# A nanobody against an Alba-like protein from Aeropyrum

The starting design was a 118-residue nanobody with no well-defined position on its target, the DNA/RNA-binding protein Alba-like domain-containing protein from Aeropyrum. All structures and outcomes here were computed rather than measured, and real binding may differ.

Target sequence: MPQRGFIRVKDGVNPEDLAITLVVECKERGRVRLRAVGSEVCTLFESLRIAQETLGRQLKIQILDIKPNFSGPTRETEIVVEASLDE

Starting nanobody: EVQLVESGGGLVQAGGSLRLSCAASGSTLGGRYLRWYRQAPGKQRELVASINVLGDTKYVDSVKGRFTISRDNAENTLYLQMNSLKPEDTAVYYCWDVTLGGKLKEYWGQGTQVTVSS

Structure prediction before any mutation:
């Protein structure tokens, strides 16, 4: 199945559990894209660190977008990241 | 070690429905990224559907709108609801689970036969 779009990191997900998805997607497609808002940004990067450890190699991590939210009630920043197997 | 056991297969007329189940014995499902694959006679095993820890689902185009993957965390069971079955859905269906234990470890069930008659 081709991957389209982004994995949206949800509140409360365990970083180790999410890392399984990241490892599989990286091994099968060479890359994975994630979107996180506010506190889930920490979960995103923790899961990427665990995925790197599991893969036994570093991932190339590229920030695709940062969207500060100045108008909403939560004012949470959104980040969009691509992680890939790259030499 | 972990053994995955599929059930719910059988013979069904075209247009009918079946619900497949998958559970782990000797341990719980890892349950964080689960898949159904199928293999028809003379063909390579193909991905049918997947569900990740976030609840995101993906399907091969030929089953979209007809098949639904789901899991029941309380029962630690993976399901595949198959509706509007067609003869081309005839295959052995396998569940797939994956865990981390220092390395990525994949687990496969032994399969359950689904046969759709015209």
């Amino acid at each position: 199945m081709p991957q389209r779009g982004f994995i949206r990191v949800k509140d409360g997900v365990n970083p180790e559990d999410l890392a399984i998805t990241l490892v599989v997607e990286c091994k099968e497609r060479g890359r994975v894209r994630l979107r996180a808002v506010g506190s889930e940004v920490c979960t995103l990067f923790e899961s990427l660190r665990i995925a790197q450890e599991t893969l036994g190699r570093q991932l190339k991590i590229q920030i695709l977008d940062i969207k500060p939210n100045f108008s909403g009630p939560t004012r949470e920043t959104e980040i969009v990241v691509e992680a890939s197997l790259d030499e | 070690e972990v053994q995955l056991v599929e059930s719910g297969g059988g013979l069904v007329q075209a247009g009918g429905s079946l619900r497949l189940s998958c559970a782990a014995s000797g341990s719980t499902l890892g349950g964080r990224y689960l898949r159904w694959y199928r293999q028809a006679p003379g063909k390579q095993r193909e991905l049918v559907a997947s569900i990740n820890v976030l609840g995101d689902t993906k399907y091969v185009d030929s089953v979209k709108g007809r098949f639904t993957i789901s899991r029941d965390n309380a029962e630690n069971t993976l399901y595949l609801q198959m509706n509007s079955l067609k003869p081309e859905d005839t295959a052995v269906y396998y569940c797939w689970d994956v865990t981390l234990g220092g390395k990525l470890k994949e687990y496969w069930g032994q399969g359950t036969q689904v046969t759709v008659s015209s």

Residues are numbered sequentially along each chain, without an antibody numbering scheme. Every mutation was in the binder, and each variant was made from, and compared with, the best design so far, the incumbent.

## The CDR3 and CDR2 surfaces

Trp96 to Phe seemed to diminish predicted affinity. The mutation kept an aromatic ring at the base of CDR3 but made it smaller and removed the indole NH. Neither version could be placed reliably on the target, so no contact explained the loss.

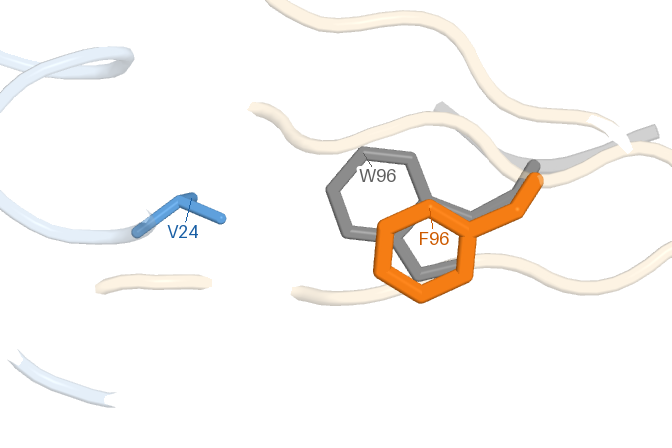
Binder Trp96 to Phe near target Val24, with the old side chain in gray, the new one in orange and target residues in blue. These views use one predicted model apiece and draw its polar contacts as dashes; some don't hold up in repeat predictions, and the text doesn't count them.

With Trp96 to Phe, Val98 to Trp and Leu104 to Ile, the modelled binder held the target less firmly. These mutations redistributed hydrophobic bulk along CDR3. The pose remained uncertain, and their separate effects could not be read.

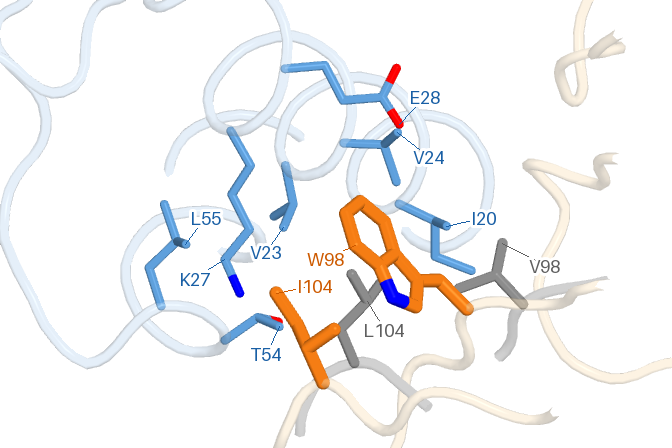
Binder Leu104 to Ile and Val98 to Trp, with target residues including Ile20, Val23, Val24 and Thr54.

The variant combining Tyr33 to Met, Leu54 to Trp and Tyr59 to Trp showed a loss in computed affinity. CDR1 gave up a phenol ring and CDR2 gained two bulky indoles, without any clear binding mode emerging.

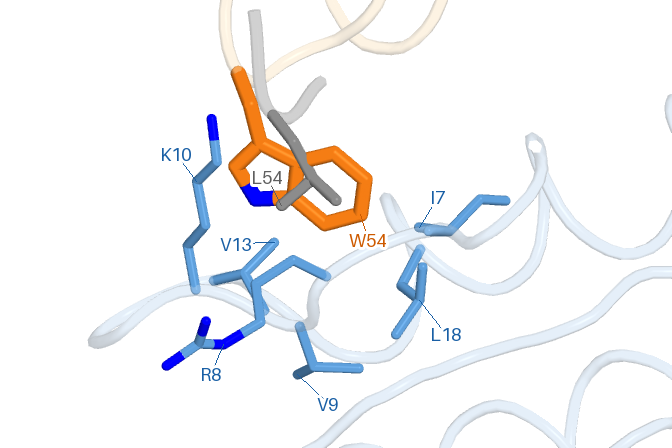
Binder Leu54 to Trp, with target Ile7 through Lys10, Val13 and Leu18.

With Leu54 to Tyr alone, the binder appeared in the model to bind less tightly. An aromatic ring may have suited this CDR2 position less well than leucine, though there was no dependable pose to show why.

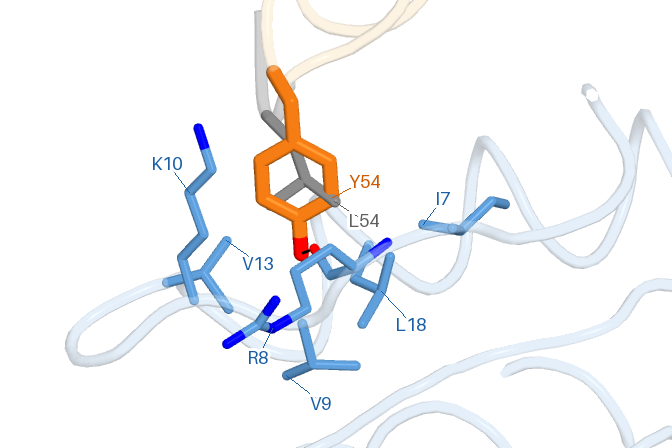
Binder Leu54 to Tyr, with target Ile7 through Lys10, Val13 and Leu18.

Once Ser50 was changed to Thr, the predicted interaction was undermined. Threonine kept the hydroxyl in CDR2 and added a methyl group. The placement was again too uncertain to interpret, and the starting design remained the incumbent.

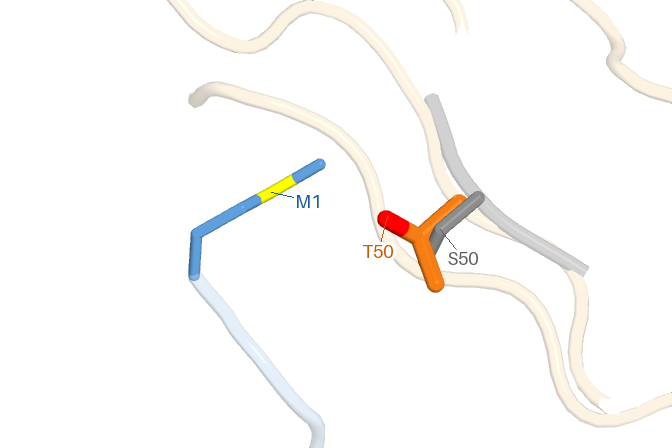
Binder Ser50 to Thr, with target Met1.

## The arginines of CDR1

Arg35 to Glu seemed to lower the computed affinity. It reversed the charge at this position, but with neither design settled on the target, I could not assign the loss to a particular repulsion.

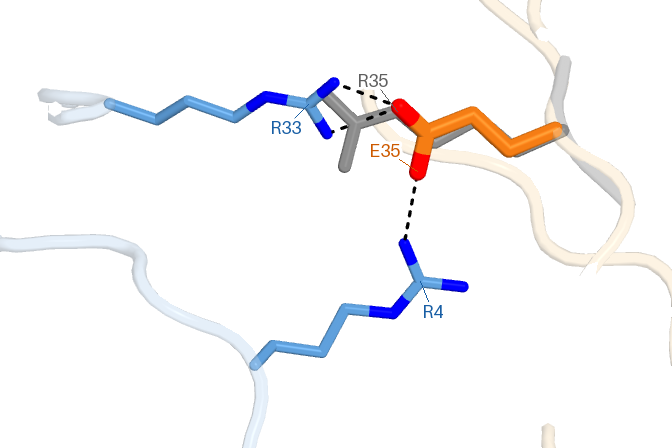
Binder Arg35 to Glu, with the old binder laid onto the new pose and target Arg4 and Arg33 drawn.

With Arg35 to Pro, the binder was predicted to hold the target less firmly. Proline removed both the charge and a backbone NH, which can disturb a strand. The complex stayed poorly defined, so that explanation was only a possibility.

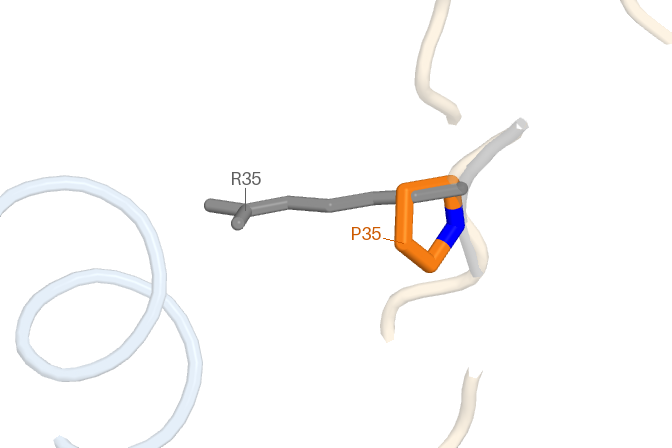
Binder Arg35 to Pro, with the old binder laid onto the new pose and no target residue close enough to draw.

The Arg35 to Tyr variant also registered a loss in predicted affinity, again without a trustworthy pose. Acidic, conformationally restricted and aromatic replacements had all fallen short, suggesting that arginine itself offered something useful.

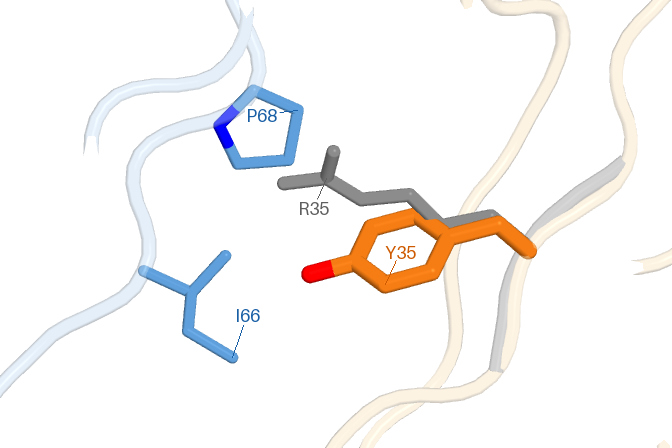
Binder Arg35 to Tyr, with the old binder laid onto the new pose and target Ile66 and Pro68 drawn.

With Arg32 to Lys, the modelled binder appeared to bind more tightly. It now took up a defined position, in which Lys32 packed against target Asp17 and Ile20 and formed a salt bridge with that aspartate. Lysine suited this helical patch, offering methylenes to the isoleucine and an amine to the acid, although the contacts did not show why arginine had served less well. This variant became the incumbent.

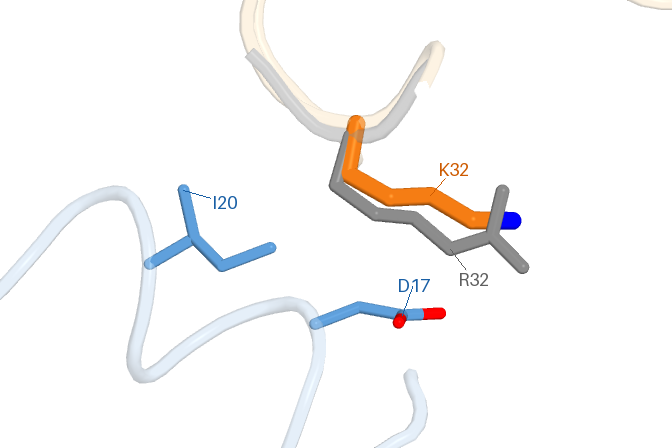
Binder Arg32 to Lys, with target Asp17 and Ile20.

## CDR3 and the target helices

Once Val98 was changed to Ile, the computed interaction weakened. Valine had rested against target Ile20, whereas the isoleucine variant lost its defined placement. Perhaps this arrangement had little room for an extra carbon.

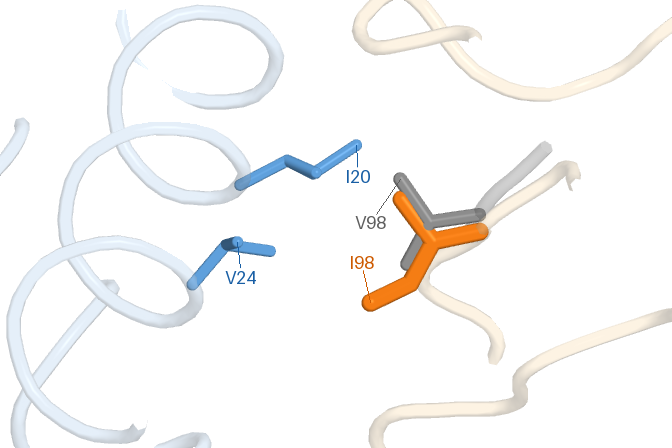
Binder Val98 to Ile, with target Ile20 and Val24.

Gly102 to Leu seemed to diminish predicted affinity sharply. The glycine had only grazed target Thr54, yet replacing it left the pose uncertain. I inferred that CDR3 needed either the space glycine left or the backbone angles it allowed.

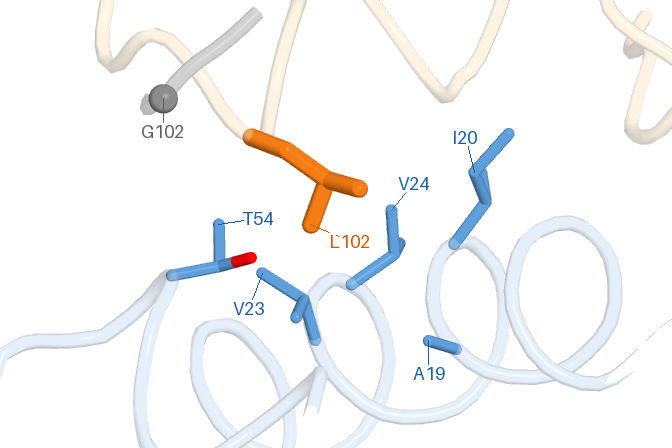
Binder Gly102 to Leu laid onto the earlier design's pose, with target Ala19, Ile20, Val23, Val24 and Thr54.

## CDR1, CDR2 and the target's N-terminal region

With Lys32 to Gly, Val53 to Ser and Lys58 to Asp, the binder was predicted to hold the target far more firmly. Position 32 gave up its packing and its salt bridge to target Asp17, and the glycine backbone instead hydrogen bonded to target Thr21. In CDR2, Val53 had lain against target Val13, Asp17 and Leu18. Serine kept the Asp17 contact and hydrogen bonded to target Thr21 through both backbone and side chain. Binder Lys58 had lacked a steady partner, whereas aspartate formed salt bridges with target Arg4 and Arg29.

The interface also shifted elsewhere. Binder Tyr33, Asn52 and Leu54 gained packing against target Glu25, Thr21 and Val9, respectively, while binder Trp96 and Leu104 came away from target Val24. Smaller side chains plausibly let the loops approach the helix while the new acid complemented a basic patch, but no mutation could be credited alone. All three passed into the new incumbent.

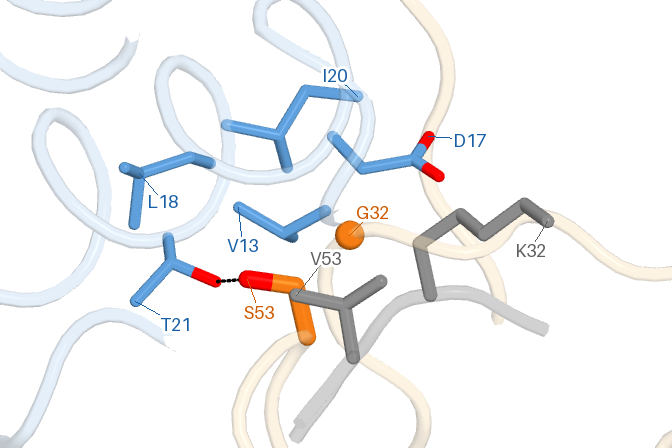
Binder Val53 to Ser and Lys32 to Gly, with target Val13, Asp17, Leu18, Ile20 and Thr21.

The variant carrying Tyr33 to Trp, Asn52 to Arg and Thr57 to Asp suffered a large loss in computed affinity. Tyr33 had covered target Thr21, Val24 and Glu25 and hydrogen bonded to the glutamate. Binder Asn52 had also packed against target Thr21, while binder Thr57 only brushed target Arg4. The variant had no reliable pose. Larger residues at 33 and 52 may have crowded the helix, though the three effects were inseparable.

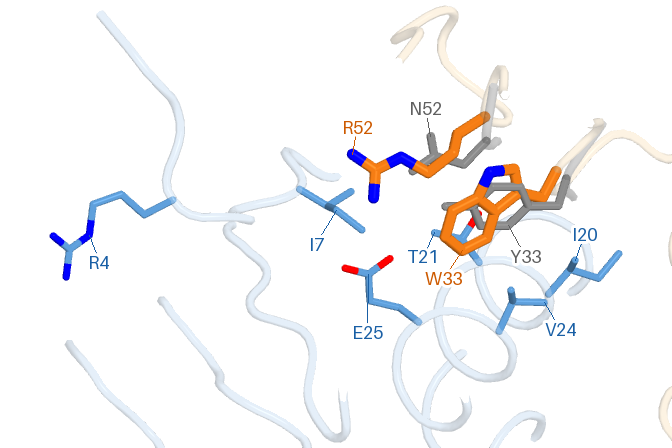
Binder Tyr33 to Trp and Asn52 to Arg, with target residues including Arg4, Thr21, Val24 and Glu25.

With Gly31 to Pro, Asn52 to Lys and Leu100 to Ser, the binder appeared in the model to bind much less tightly. Beforehand, Gly31 had skimmed target Asp17, Asn52 had met target Thr21, and Leu100 in CDR3 had packed against target Ile20 and Thr54. Afterwards the binder could not be placed with confidence. A stiffer CDR1, a long cation at 52 or the loss of leucine's hydrophobic surface could each have contributed.

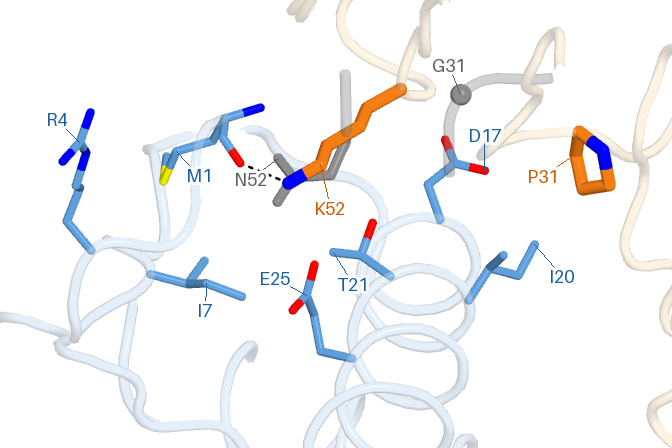
Binder Asn52 to Lys and Gly31 to Pro, with target residues including Arg4, Asp17, Thr21 and Glu25.

Once Gly32 to Asn, Leu54 to Ile and Asp56 to Asn were introduced, the predicted interaction was severely undermined. Position 32 lost its backbone hydrogen bond to target Thr21 and merely grazed target Ile20. Binder Leu54 had nestled among target Ile7, Val9, Lys10, Val13 and Leu18, with a backbone hydrogen bond to Lys10. Isoleucine retained only the packing against Ile7, Val13 and Leu18. At binder position 56, packing against target Ile7 dwindled to a marginal contact.

Binder Ser53 gained hydrogen bonds to the backbone of target Asp17 and Thr21 and packing against target Ile20, but binder Leu104 lost its packing against target Thr54. The loops seemed to have reseated less favorably, with no single mutation clearly responsible, and the incumbent stood.

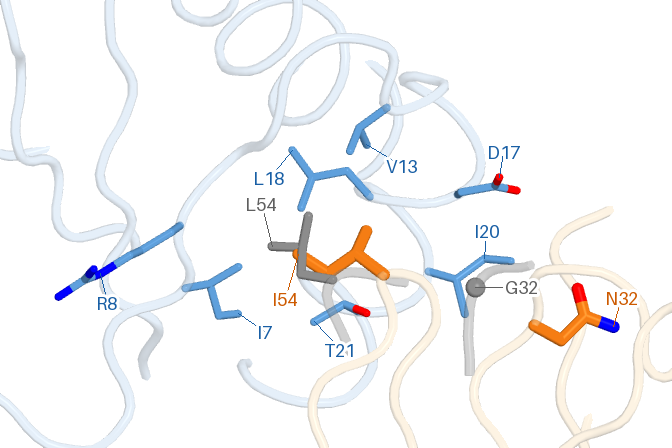
Binder Leu54 to Ile and Gly32 to Asn, with target residues including Ile7, Val13, Leu18, Ile20 and Thr21.

Asn52 to Ser seemed to reduce the modelled affinity. Both side chains packed against target Thr21, so the contacts did not explain the difference. The longer amide may simply have filled the space better.

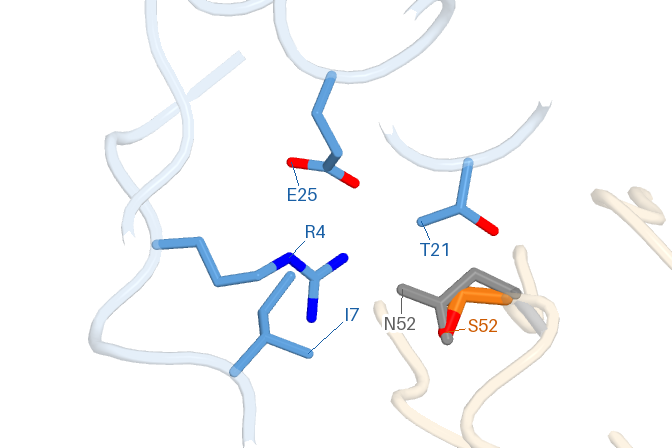
Binder Asn52 to Ser, with target Arg4, Ile7, Thr21 and Glu25.

With Arg35 to His, the binder was expected to hold the target far less firmly. In the incumbent, this arginine formed a salt bridge with target Glu28, and with histidine the pose became uncertain. Histidine is shorter and mostly neutral, so it probably could not maintain the pairing. A need for a long, positive side chain also fitted the earlier glutamate, proline and tyrosine results.

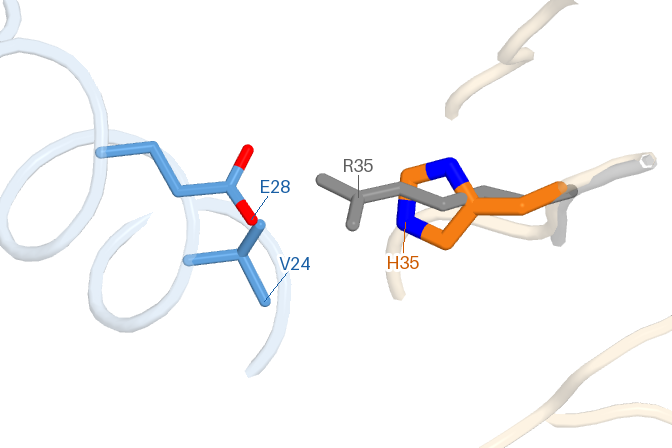
Binder Arg35 to His laid onto the earlier design's pose, with target Val24 and Glu28.

The variant with Asp56 to Asn alone showed a gain in predicted affinity. Asparagine kept the packing against target Ile7 and added contact with target Arg4. Elsewhere, binder Asn52 gained a hydrogen bond to target Glu25, and binder Leu100 reached target Glu16. Removing an acid near an arginine might look costly, but this aspartate had formed no salt bridge, and a neutral amide may have been easier to bury. This variant became the incumbent, and it suggested that the earlier triple containing Asn56 had suffered from its other mutations or from their combination.

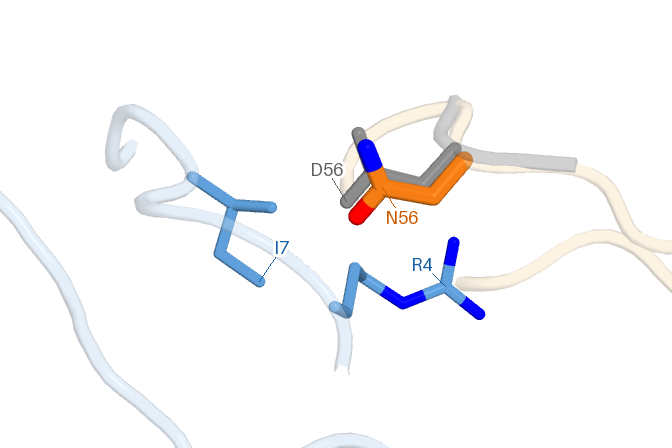
Binder Asp56 to Asn, with target Arg4 and Ile7.

## CDR3 beside target Ile20

With Val98 to Ile on this background, the modelled binder appeared to bind about as tightly as the incumbent. Valine now only brushed target Ile20. Isoleucine lightly touched target Ile20 and Val24, while binder Leu104 lost its packing against that same Ile20. The mutation had been costly when position 98 packed more closely, so the looser fit probably explained the tolerance. It was not carried forward.

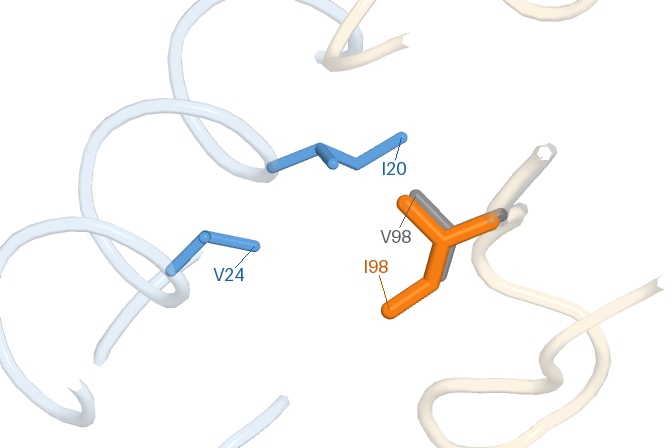
Binder Val98 to Ile, drawn with target Ile20 and Val24.

## The interface as a whole

The best design overall carried Arg32 to Gly, Val53 to Ser, Asp56 to Asn and Lys58 to Asp. Its predicted binding was far better than that of the starting design, although the interface was modelled with only moderate confidence.

Final nanobody: EVQLVESGGGLVQAGGSLRLSCAASGSTLGGGYLRWYRQAPGKQRELVASINSLGNTDYVDSVKGRFTISRDNAENTLYLQMNSLKPEDTAVYYCWDVTLGGKLKEYWGQGTQVTVSS

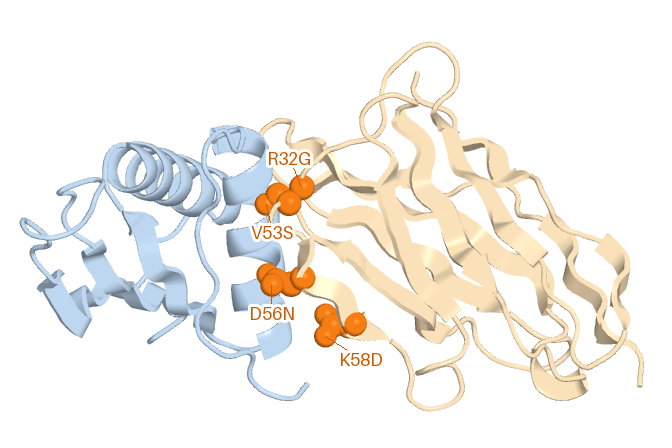
The whole final complex, with the target in pale blue, the binder in pale orange and side chains that differ from the start as orange spheres.

The predictions favored a binder that fitted closely around target Thr21, with small residues at binder positions 32 and 53, here glycine and serine, supplying hydrogen bonds. Binder Tyr33 and Asn52 packed against the same helix and hydrogen bonded to target Glu25. Charges were best matched by binder Arg35 opposite target Glu28 and binder Asp58 opposite target Arg4 and Arg29, with a neutral amide at binder position 56. The support for Gly32, Ser53 and Asp58 applied to them as a set.

Leucines supplied much of the favored hydrophobic packing, with binder Leu54 between the target's N-terminal loop and helix, and binder Leu100 and Leu104 over target Ile20 and Thr54. The predictions argued against replacing binder Arg35, shortening Asn52 to serine, putting an aromatic ring at 54 or placing leucine at 102. Less directly, since those mutations came in groups, they also disfavored larger side chains at binder positions 32, 33 and 52, where the loops lay against the target helix.